# Redesigning a three-helix minibinder against a Bacillus aldo/keto reductase

The target is an aldo/keto reductase from Bacillus, possibly a single domain of the full protein. The site poses a mixed chemical problem. Its helices expose a greasy surface of leucine, isoleucine, alanine and tryptophan, while lysines and glutamates are scattered around and between these patches. A binder must therefore bury nonpolar side chains and still give the charged groups suitable partners. Structures and outcomes alike were computed, not measured: every verdict on binding is a prediction derived from a modelled interface.

Target sequence: MFSEDNKKRLLFIRCLKKTGMSLEEMKPFLSLQEQTDRLDDTQRELLRNYQEKLKQKQSDLQQVWELIEAKLEKLKRFAEQKQAEPAQVALSWLLHKPGIDLIIPGATRPGQLKTNIKTANLHLSEDELKQMDQMFSS

Starting binder sequence: SKSEELLENLLEFLIVAYALLEEFGVSDEKAREVIKEIIENPESMSPEEIADILASAAGDDDPEVRKAFKIVAFVFKSFIEKSN

Co-folded model of the target and the binder:
């Protein structure tokens, strides 16, 4: 059976875990001796720093999603012009990047994918590849 | 400017991964969840682990589907390594 202080500590750790705090980030709260049910100044500062870290992470992820959505719309318009699926165009573009064969030997060989993607061997001209590079560069 | 280059390389990967997941009928919510898992600790995963996560989200064990996600995962890791 847990003491009342141990129950409060376990509930606090569970709350921290629900926020996505890693075990490494939780260590200052786990490694302290059992104390009163109050946080000391060091623990409060660490929690505030973690809260700020979470806010910054959320803001960063939102900016990434907004950029993804904007560039995905450009990809869809380009794919429509090629009468191809967006995934097919995007994959074909990646396979034409310099050095891809060093990373994945044989990646440029014709392959069979599901029908609606066809293959990553969709032909993209040099001008089309440059257009794709510019589309995603900003 | 190193951070800007990393973000641009991540965006290329993220767009391709998102387009593939959408093609396989993965909901927007699930696709975002999967991609978030990958980008939170990008250096901690192997290309094979990334491909497995993506293929599992698509719900398809077809070797050609796995090959497509493997290509994306290896390109992603190459961009991360170039940024270091």
């Amino acid at each position: 059976m847990f003491s009342e202080d141990n129950k409060k500590r376990l509930l606090f750790i569970r709350c921290l875990k629900k926020t996505g705090m890693s075990l490494e980030e939780m260590k200052p709260f786990l490694s302290l001796q059992e104390q009163t049910d109050r946080l000391d100044d060091t623990q409060r500062e660490l929690l505030r720093n973690y809260q700020e870290k979470l806010k910054q992470k959320q803001s960063d992820l939102q900016q990434v999603w907004e950029l993804i959505e904007a560039k995905l719309e450009k990809l869809k318009r380009f794919a429509e012009q090629k009468q191809a699926e967006p995934a097919q165009v995007a994959l074909s573009w990646l396979l034409h990047k310099p050095g891809i064969d060093l990373i994945i030997p044989g990646a440029t060989r014709p392959g069979q994918l599901k029908t609606n993607i066809k293959t990553a061997n969709l032909h993209l001209s040099e001008d089309e590849l440059k257009q794709m590079d510019q589309m995603f560069s900003s | 400017s190193k951070s800007e280059e990393l973000l641009e390389n991540l965006l290329e990967f993220l767009i391709v991964a998102y387009a593939l997941l959408e093609e396989f009928g993965v909901s927007d919510e699930k696709a975002r969840e999967v991609i978030k898992e990958i980008i939170e600790n990008p250096e901690s995963m192997s290309p094979e682990e990334i491909a497995d996560i993506l293929a599992s989200a698509a719900g398809d064990d077809d070797p050609e589907v796995r090959k497509a996600f493997k290509i994306v995962a290896f390109v992603f890791k190459s961009f991360i390594e170039k940024s270091n």

In the starting model, three of the binder's helices faced the target. Helix 1 supplied a long nonpolar stripe, including L11, L14, I15 and V16, against target residues such as L67, I68, A90 and L94. Helix 2 covered the target's W65 and L61, and helix 4 covered L91, L95, I103 and I104. In each step below, mutations were made in the best design so far, called the parent.

## Step 1: K36R

K36 sits on helix 2 of the binder, where its side chain lay against the target's L61. The mutation kept the positive charge but made the side chain bulkier. With K36R applied, binding to the target was predicted to be reduced, and the parent was retained. The model did not settle on a reliable placement for R36, so no new contact can be described. The contacts do not explain the loss; they show only that preserving the charge was not enough.

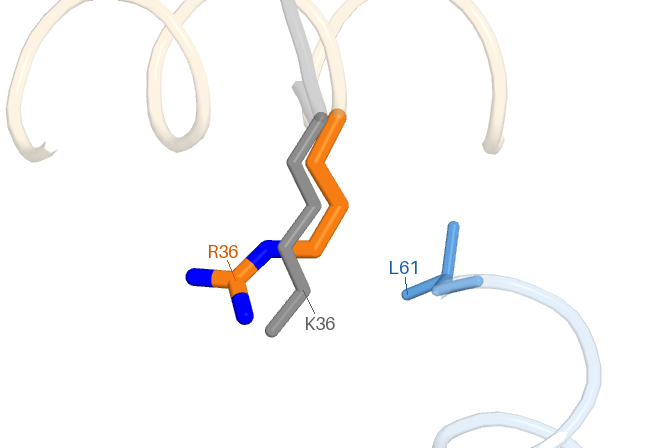
Close-up of K36R, with the old side chain in gray, the new one in orange and the target's L61 in blue. Each close-up shows one of several predicted models, with close polar atoms joined by dashes; some don't hold up in repeat predictions, and the text doesn't count them.

## Step 2: K67D

K67, on helix 4, came only loosely near the target's G111. The mutation reversed its charge. As a variant of the parent, K67D was a stronger predicted binder of the target, and it became the new parent. D67 itself made no lasting contact. Elsewhere, the binder's L7 settled against V64, while F79 lost its contact with K97. The direct contacts therefore do not account for the gain, though a negative charge may suit the neighborhood of the target's R109.

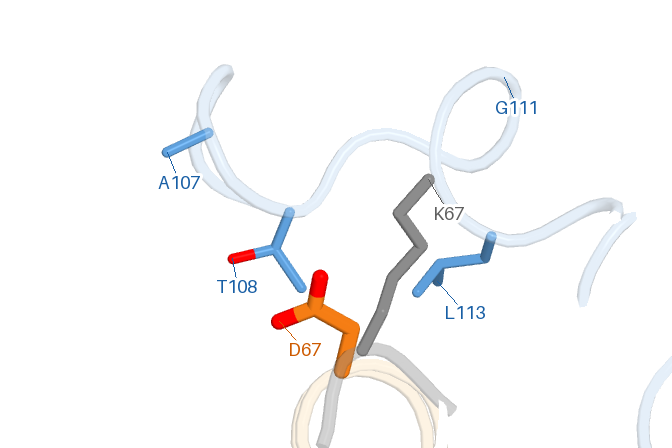
Close-up of K67D beside the target residues A107, T108, G111 and L113.

## Step 3: I35Y + E64S + I71S

Three positions changed together. I35, on helix 2, covered the target's W65. On helix 4, E64 lay against T115 and I117, and I71 was buried among L95, I104 and L113. For the binder carrying I35Y + E64S + I71S, the association with the target was predicted to be strongly disfavored relative to the parent, which stayed in place. None of the three new side chains was placed reliably. A likely contributor is I71S, which put a small polar group where a nonpolar one had met greasy residues, but the three effects were not separated.

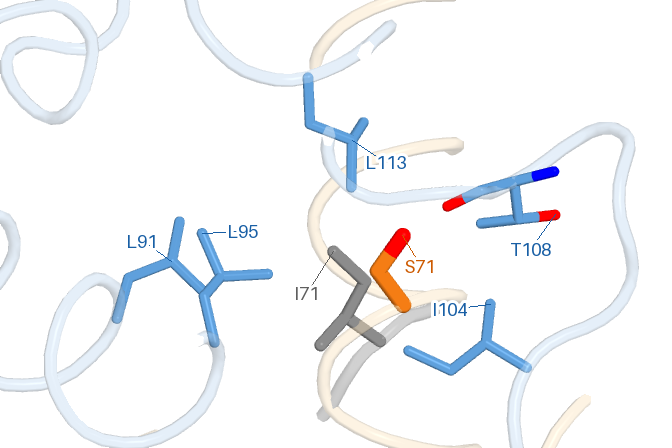
Close-up of I71S, laid onto the earlier design's pose, with the target's L91, L95, I104, T108 and L113.

## Step 4: A19V + E23K + F74Y

A19 and E23 both sit on helix 1. A19 touched the target's A87; E23 also met A87, but lay close to E85, which carries the same negative charge. F74, on helix 4, only grazed I103 and I104. Engineered into the parent, A19V + E23K + F74Y was predicted to tighten binding to the target, and the triple mutant became the new parent. V19 reached P86 as well as A87. K23 formed a salt bridge with E85 and hydrogen-bonded to the backbone of N116, and Y74 rested on I104 and P105. Replacing a like-charge encounter with an opposite-charge pair probably helped, although the credit cannot be divided among the three.

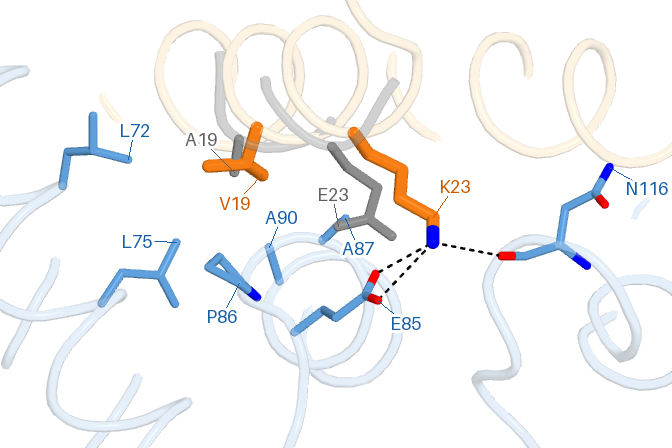
Close-up of A19V and E23K near the target's L72, L75, E85, P86, A87, A90 and N116.

## Step 5: K23E + R32T

This pair altered two positively charged residues. K23 was paired with the target's E85, also touching A87 and the backbone of N116. R32, on helix 2, lay on W65 and formed a salt bridge with E69. It was binding to the target that was assessed for the K23E + R32T variant; the model had it binding far less strongly than the parent, which was kept. Neither new side chain had a dependable placement. The likely reason is charge: E23 cannot pair with E85, and T32 has no charge to offer E69. The step does not show which loss mattered more.

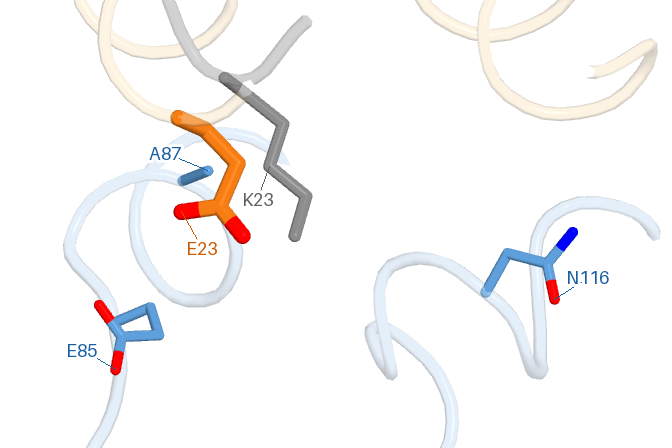
Close-up of K23E with the target's E85, A87 and N116.

## Step 6: A68S

A68, on helix 4, made only light contact with the target's L91, L113 and I117. The mutation added a small hydroxyl group. As far as binding the target goes, A68S was predicted to be neutral, and the parent was unchanged. S68 still brushed L91 and I117. Around it, L20 gained contact with L91 and I71 with L94, while E22 lost its salt bridge with K76. Serine is nearly as small as alanine, which probably explains why so little changed.

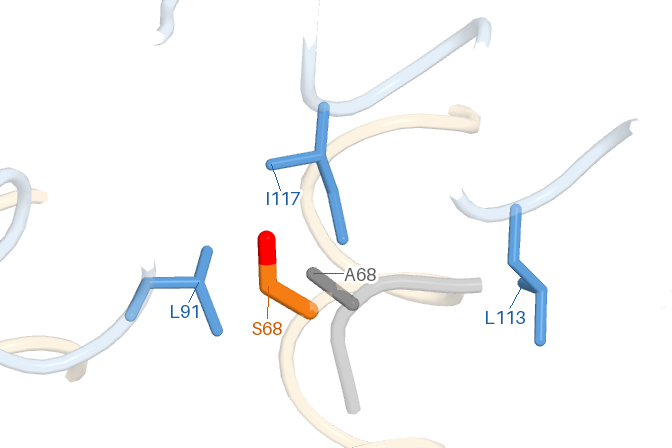
Close-up of A68S with the target's L91, L113 and I117.

## Step 7: E8S + Y18L + K36H

E8, on helix 1, lay against the target's S137. Y18, on the same helix, covered W65 and L72, and K36 of helix 2 touched L61. With E8S + Y18L + K36H applied, binding to the target was presumably maintained, and the parent stayed. S8 hydrogen-bonded to the backbone of F136. L18 kept W65 but gave up L72, whereas H36 moved from L61 to W65, both resting on it and hydrogen-bonding with it. Lost and gained contacts may have offset one another, but the combined result cannot show that each mutation was harmless.

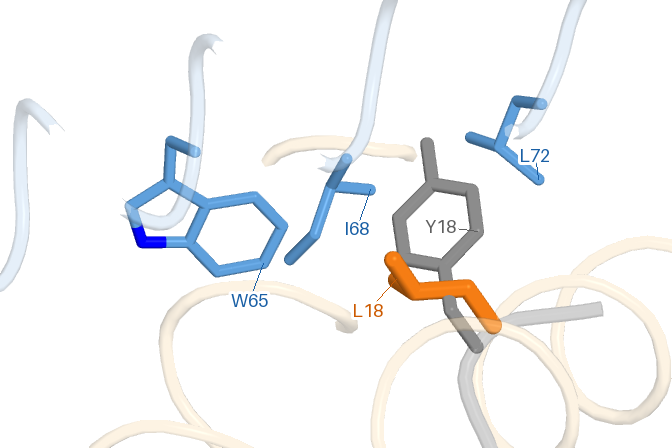
Close-up of Y18L with the target's W65, I68 and L72.

## Step 8: I15V

I15 sits in the middle of helix 1, where it met the target's I68, K71 and F136. Valine is slightly shorter but equally nonpolar. As a variant of the parent, I15V was predicted to be an equally effective binder of the target, so the parent did not change. V15 kept I68 and F136 and exchanged K71 for L72. L20 gained L91, while V75 lost L94. Conserving the nonpolar character probably preserved the fit.

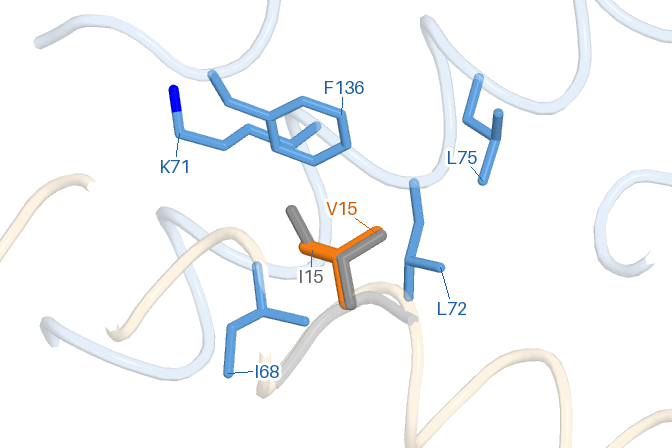
Close-up of I15V with the target's I68, K71, L72, L75 and F136.

## Step 9: I15V + V72A

The same I15V mutation was now joined by V72A. I15 again began against the target's I68, K71 and F136, and V72, on helix 4, lightly touched L91 and L94. For the binder carrying I15V + V72A, the association with the target was predicted to be favored over the parent, and the pair was carried forward. V15 met I68, L72 and F136, A72 only brushed L94, and L20 reached L91. Since I15V alone had made no clear difference, the improvement appears to depend on V72A, perhaps because the smaller side chain relieved crowding. V72A was not tested by itself.

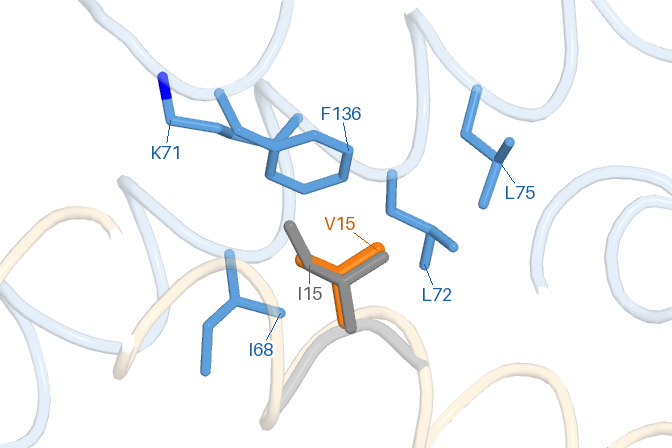
Close-up of I15V, made together with V72A, with the target's I68, K71, L72, L75 and F136.

## Step 10: V15Y + K23Y

Both helix 1 positions received tyrosine. V15 lay against the target's I68, L72 and F136; K23 paired with E85 and touched A87. Engineered into the parent, V15Y + K23Y was predicted to loosen binding to the target severely, and the parent was retained. Y15 met L72, L75 and F136, and Y23 still covered E85 and A87, but without the salt bridge. Contacts from E8 to S137, E12 to F136 and L20 to L91 disappeared. The bulk of Y15 may have disturbed its neighbors, and the lost charge pair may have added to the harm; the two were not separated.

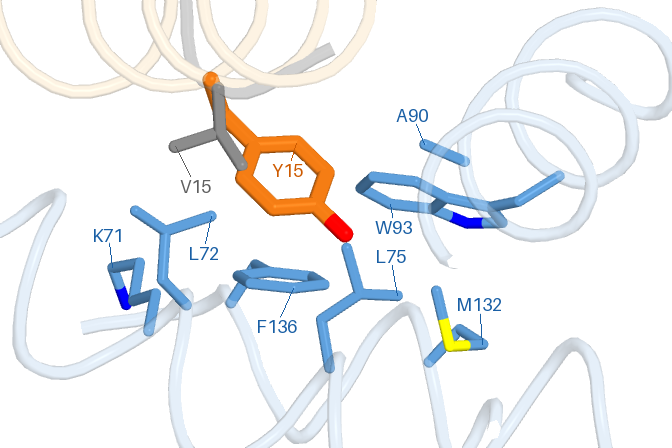
Close-up of V15Y with the target's K71, L72, L75, A90, W93, M132 and F136.

## Step 11: E22P + E64S + Y74G

E22, on helix 1, formed a salt bridge with the target's K76. On helix 4, E64 barely met N116, and Y74 rested on I104 and P105. It was binding to the target that was assessed for the E22P + E64S + Y74G variant; by prediction it bound far less strongly than the parent, which remained. P22 held no stable contact, S64 made only light ones with R109, L113 and N116, and G74 merely grazed I103. New contacts from E8 to K71, L11 to I68 and I39 to V64 did not compensate, while K36 lost L61 and E40 lost its salt bridge with K57. Proline commonly disrupts helices and glycine has no side chain to bury, so both are plausible causes.

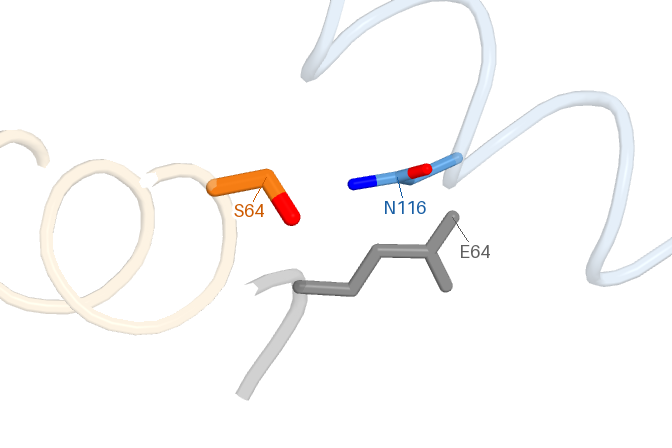
Close-up of E64S with the target's N116.

## Step 12: K36T + V75T + F79E

K36, on helix 2, touched the target's L61. On helix 4, V75 met L94 and K97, while F79 had no stable partner. As far as binding the target goes, K36T + V75T + F79E was predicted to be beneficial, and it became the new parent. T36 kept L61 and added a hydrogen bond with W65. T75 retained K97 but not L94, and E79 formed a salt bridge with K97. L11 also gained I68, while D67 lost L113. The new opposite-charge pair is a reasonable explanation, but the step does not isolate it from the two threonines.

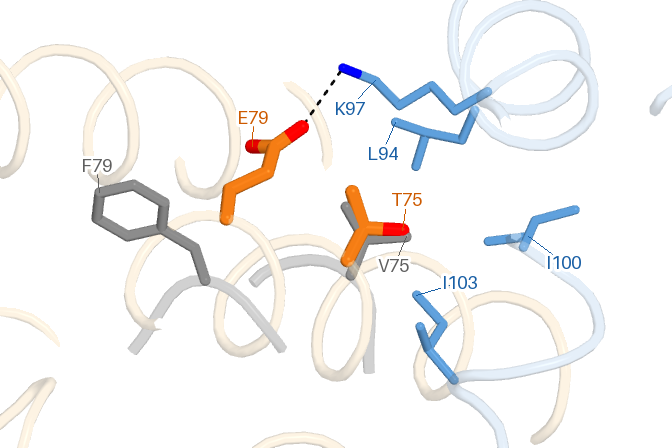
Close-up of V75T and F79E with the target's L94, K97, I100 and I103.

## Step 13: L7Y + L20V

Both mutations fell on helix 1. L7 only brushed the target's L67, while L20 lay against L91. With L7Y + L20V applied, binding to the target was predicted to be reduced, and the parent stayed. Y7 held no stable contact, and V20 remained on L91. Tyrosine's polar hydroxyl may be poorly suited to this greasy edge, or the shorter valine may fill less space; the contacts do not decide between them.

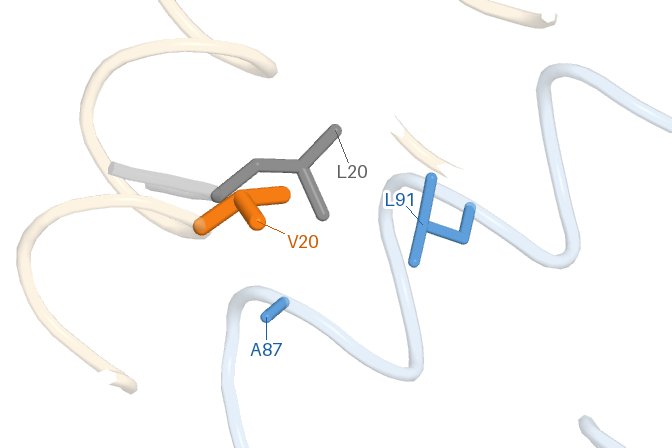
Close-up of L20V with the target's A87 and L91.

## Step 14: L7F

L7 was changed again, this time alone and to a purely nonpolar aromatic residue. In the parent it made only slight contact with the target's L67. As a variant of the parent, L7F was predicted to be an equally effective binder of the target, and the parent was unchanged. F7 lay against both V64 and L67, yet the extra contact brought no clear benefit. This edge of helix 1 probably contributes little, and an aromatic ring there is not harmful in itself.

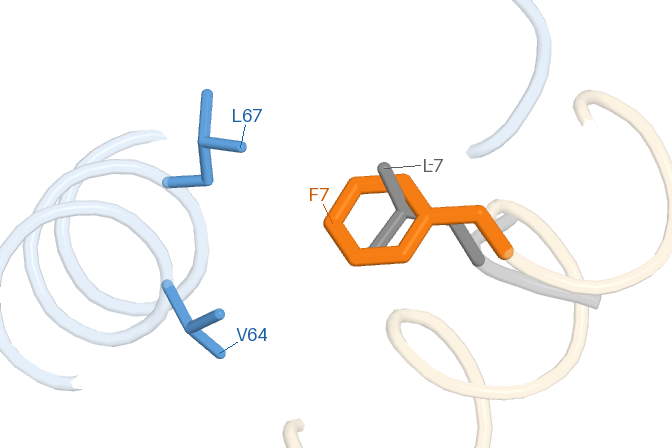
Close-up of L7F with the target's V64 and L67.

## Step 15: E8H + E64D

E8, on helix 1, lay against the target's S137 and S138 and hydrogen-bonded to S138, including its backbone. E64, on helix 4, only skimmed N116 and I117. For the binder carrying E8H + E64D, the association with the target was predicted to be disfavored relative to the parent, which was kept. H8 still touched both serines, but its hydrogen bonds shifted to the backbone of F136 and S137. D64 settled on N116, and L11 lost I68. Because contacts were exchanged more than lost, they give no firm explanation.

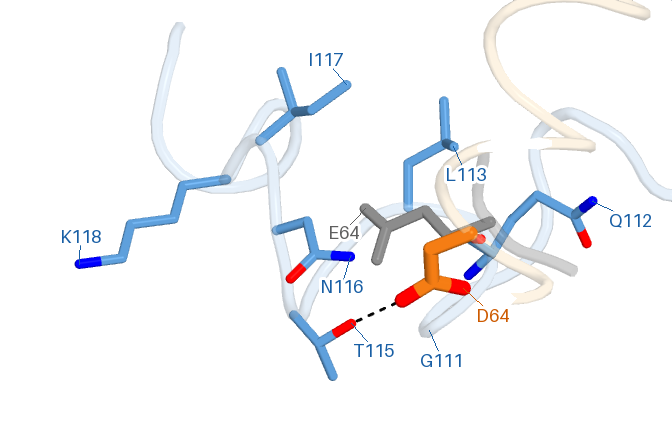
Close-up of E64D with the target's G111, Q112, L113, T115, N116, I117 and K118.

## Step 16: L7F + A68S + S78A

L7 grazed the target's L67, A68 lightly touched L91 and I117, and S78, on helix 4, lay against I103. Engineered into the parent, L7F + A68S + S78A was predicted to preserve binding to the target, and the parent did not change. F7 met V64 and L67, S68 rested on L91, and A78 stayed on I103. E8 exchanged its serine contacts for a salt bridge with K71, D67 gained L113 and N116, and L11 lost I68. These modest changes in size and polarity were apparently tolerated together.

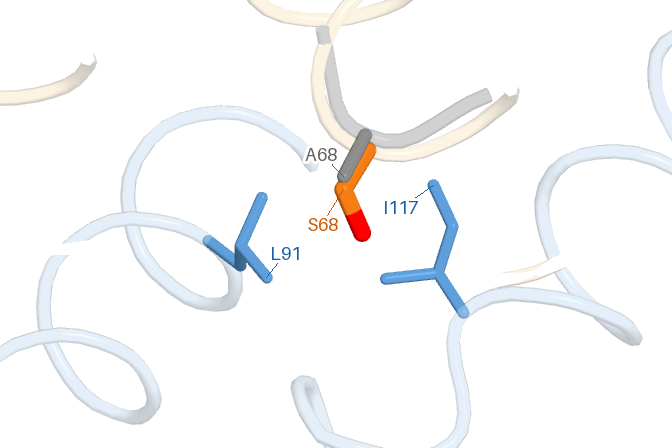
Close-up of A68S, made together with L7F and S78A, with the target's L91 and I117.

## Step 17: S78A

Here S78A was made alone, at the helix 4 position facing the target's I103. With S78A applied, binding to the target was presumably maintained, and the parent stayed. A78 kept the same contact, and E8 again gained a salt bridge with K71. The serine hydroxyl had no recorded polar partner on the target, so its removal probably cost little.

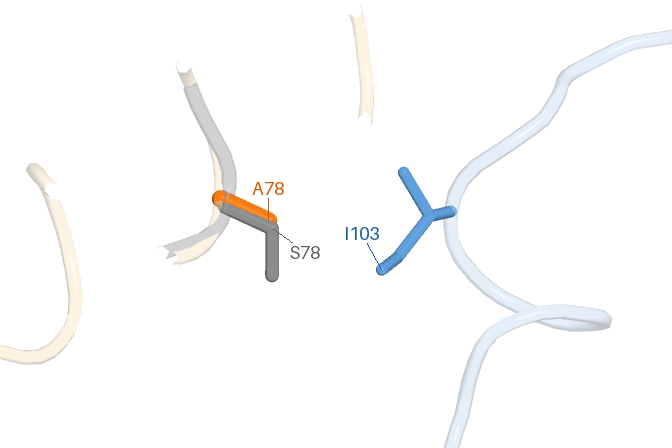
Close-up of S78A with the target's I103.

## Step 18: R32F

R32, on helix 2, covered the target's W65 and formed a salt bridge with E69. The mutation replaced it with a large, uncharged aromatic residue. As a variant of the parent, R32F was a weaker predicted binder of the target, and the parent was retained. F32 touched F2, K7, L10, L11 and W65, and I39 and E40 also gained contacts, while E8 lost S138. Added nonpolar contact apparently did not make up for the missing charge pair with E69.

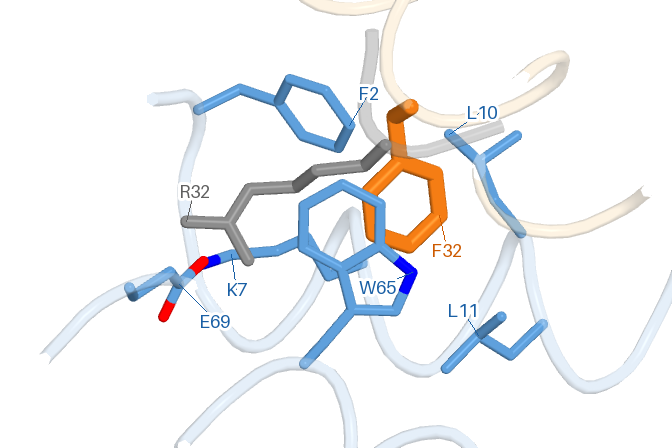
Close-up of R32F with the target's F2, K7, L10, L11, W65 and E69.

## The final design

The best design overall was the parent established in step 12, predicted to bind far more strongly than the starting design. It carries I15V, A19V, E23K, K36T, K67D, V72A, F74Y, V75T and F79E.

Final binder sequence: SKSEELLENLLEFLVVAYVLLEKFGVSDEKAREVITEIIENPESMSPEEIADILASAAGDDDPEVRDAFKIAAYTFKSEIEKSN

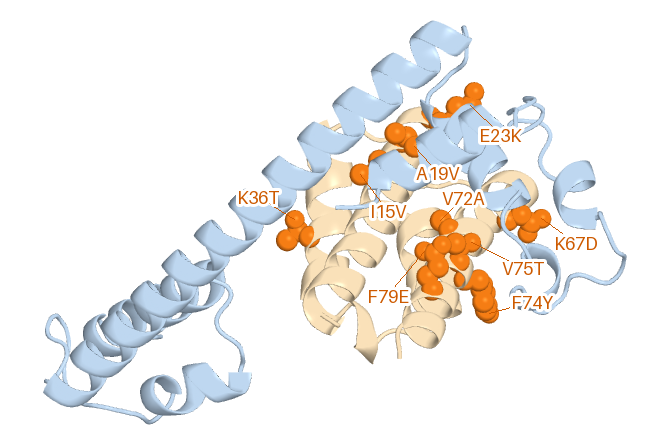
The whole final complex, with the target in pale blue, the binder in pale orange and the side chains that differ from the start as orange spheres.

## What this target wants from a binder

The predictions favor a nonpolar core edged with matched charges. On helix 1, L11, L14, V15, V16, V19 and L20 cover the target's greasy helical surface. Position 15 accepted isoleucine or valine, while tyrosine appeared only in a much weaker pair. On helix 4, I71 lies among L94, L95 and I104, and serine there belonged to a strongly disfavored triple. Y74 covers I103 and P105; glycine there likewise appeared only in a losing combination.

Charge should complement the target. K23 suits E85, E12 and E79 suit K97, and R32 suits E69 while covering W65. The case for R32 is the clearest, because R32F was unfavorable alone. The evidence for K23 and E79 comes from combined mutations. D67 was favorable alone, although its contacts do not show why.

Position 36 favors a compact polar residue such as threonine, which can touch L61 and hydrogen-bond with W65, although its benefit was not isolated; arginine was unfavorable alone. Small changes at positions 68 and 78, and phenylalanine at position 7, made little difference. The predictions advise against placing like charges together, giving up the partner of E69, or assuming that more contact means stronger binding. Proline within helix 1 and polar replacements in the nonpolar core also look risky, though these were tested only alongside other mutations.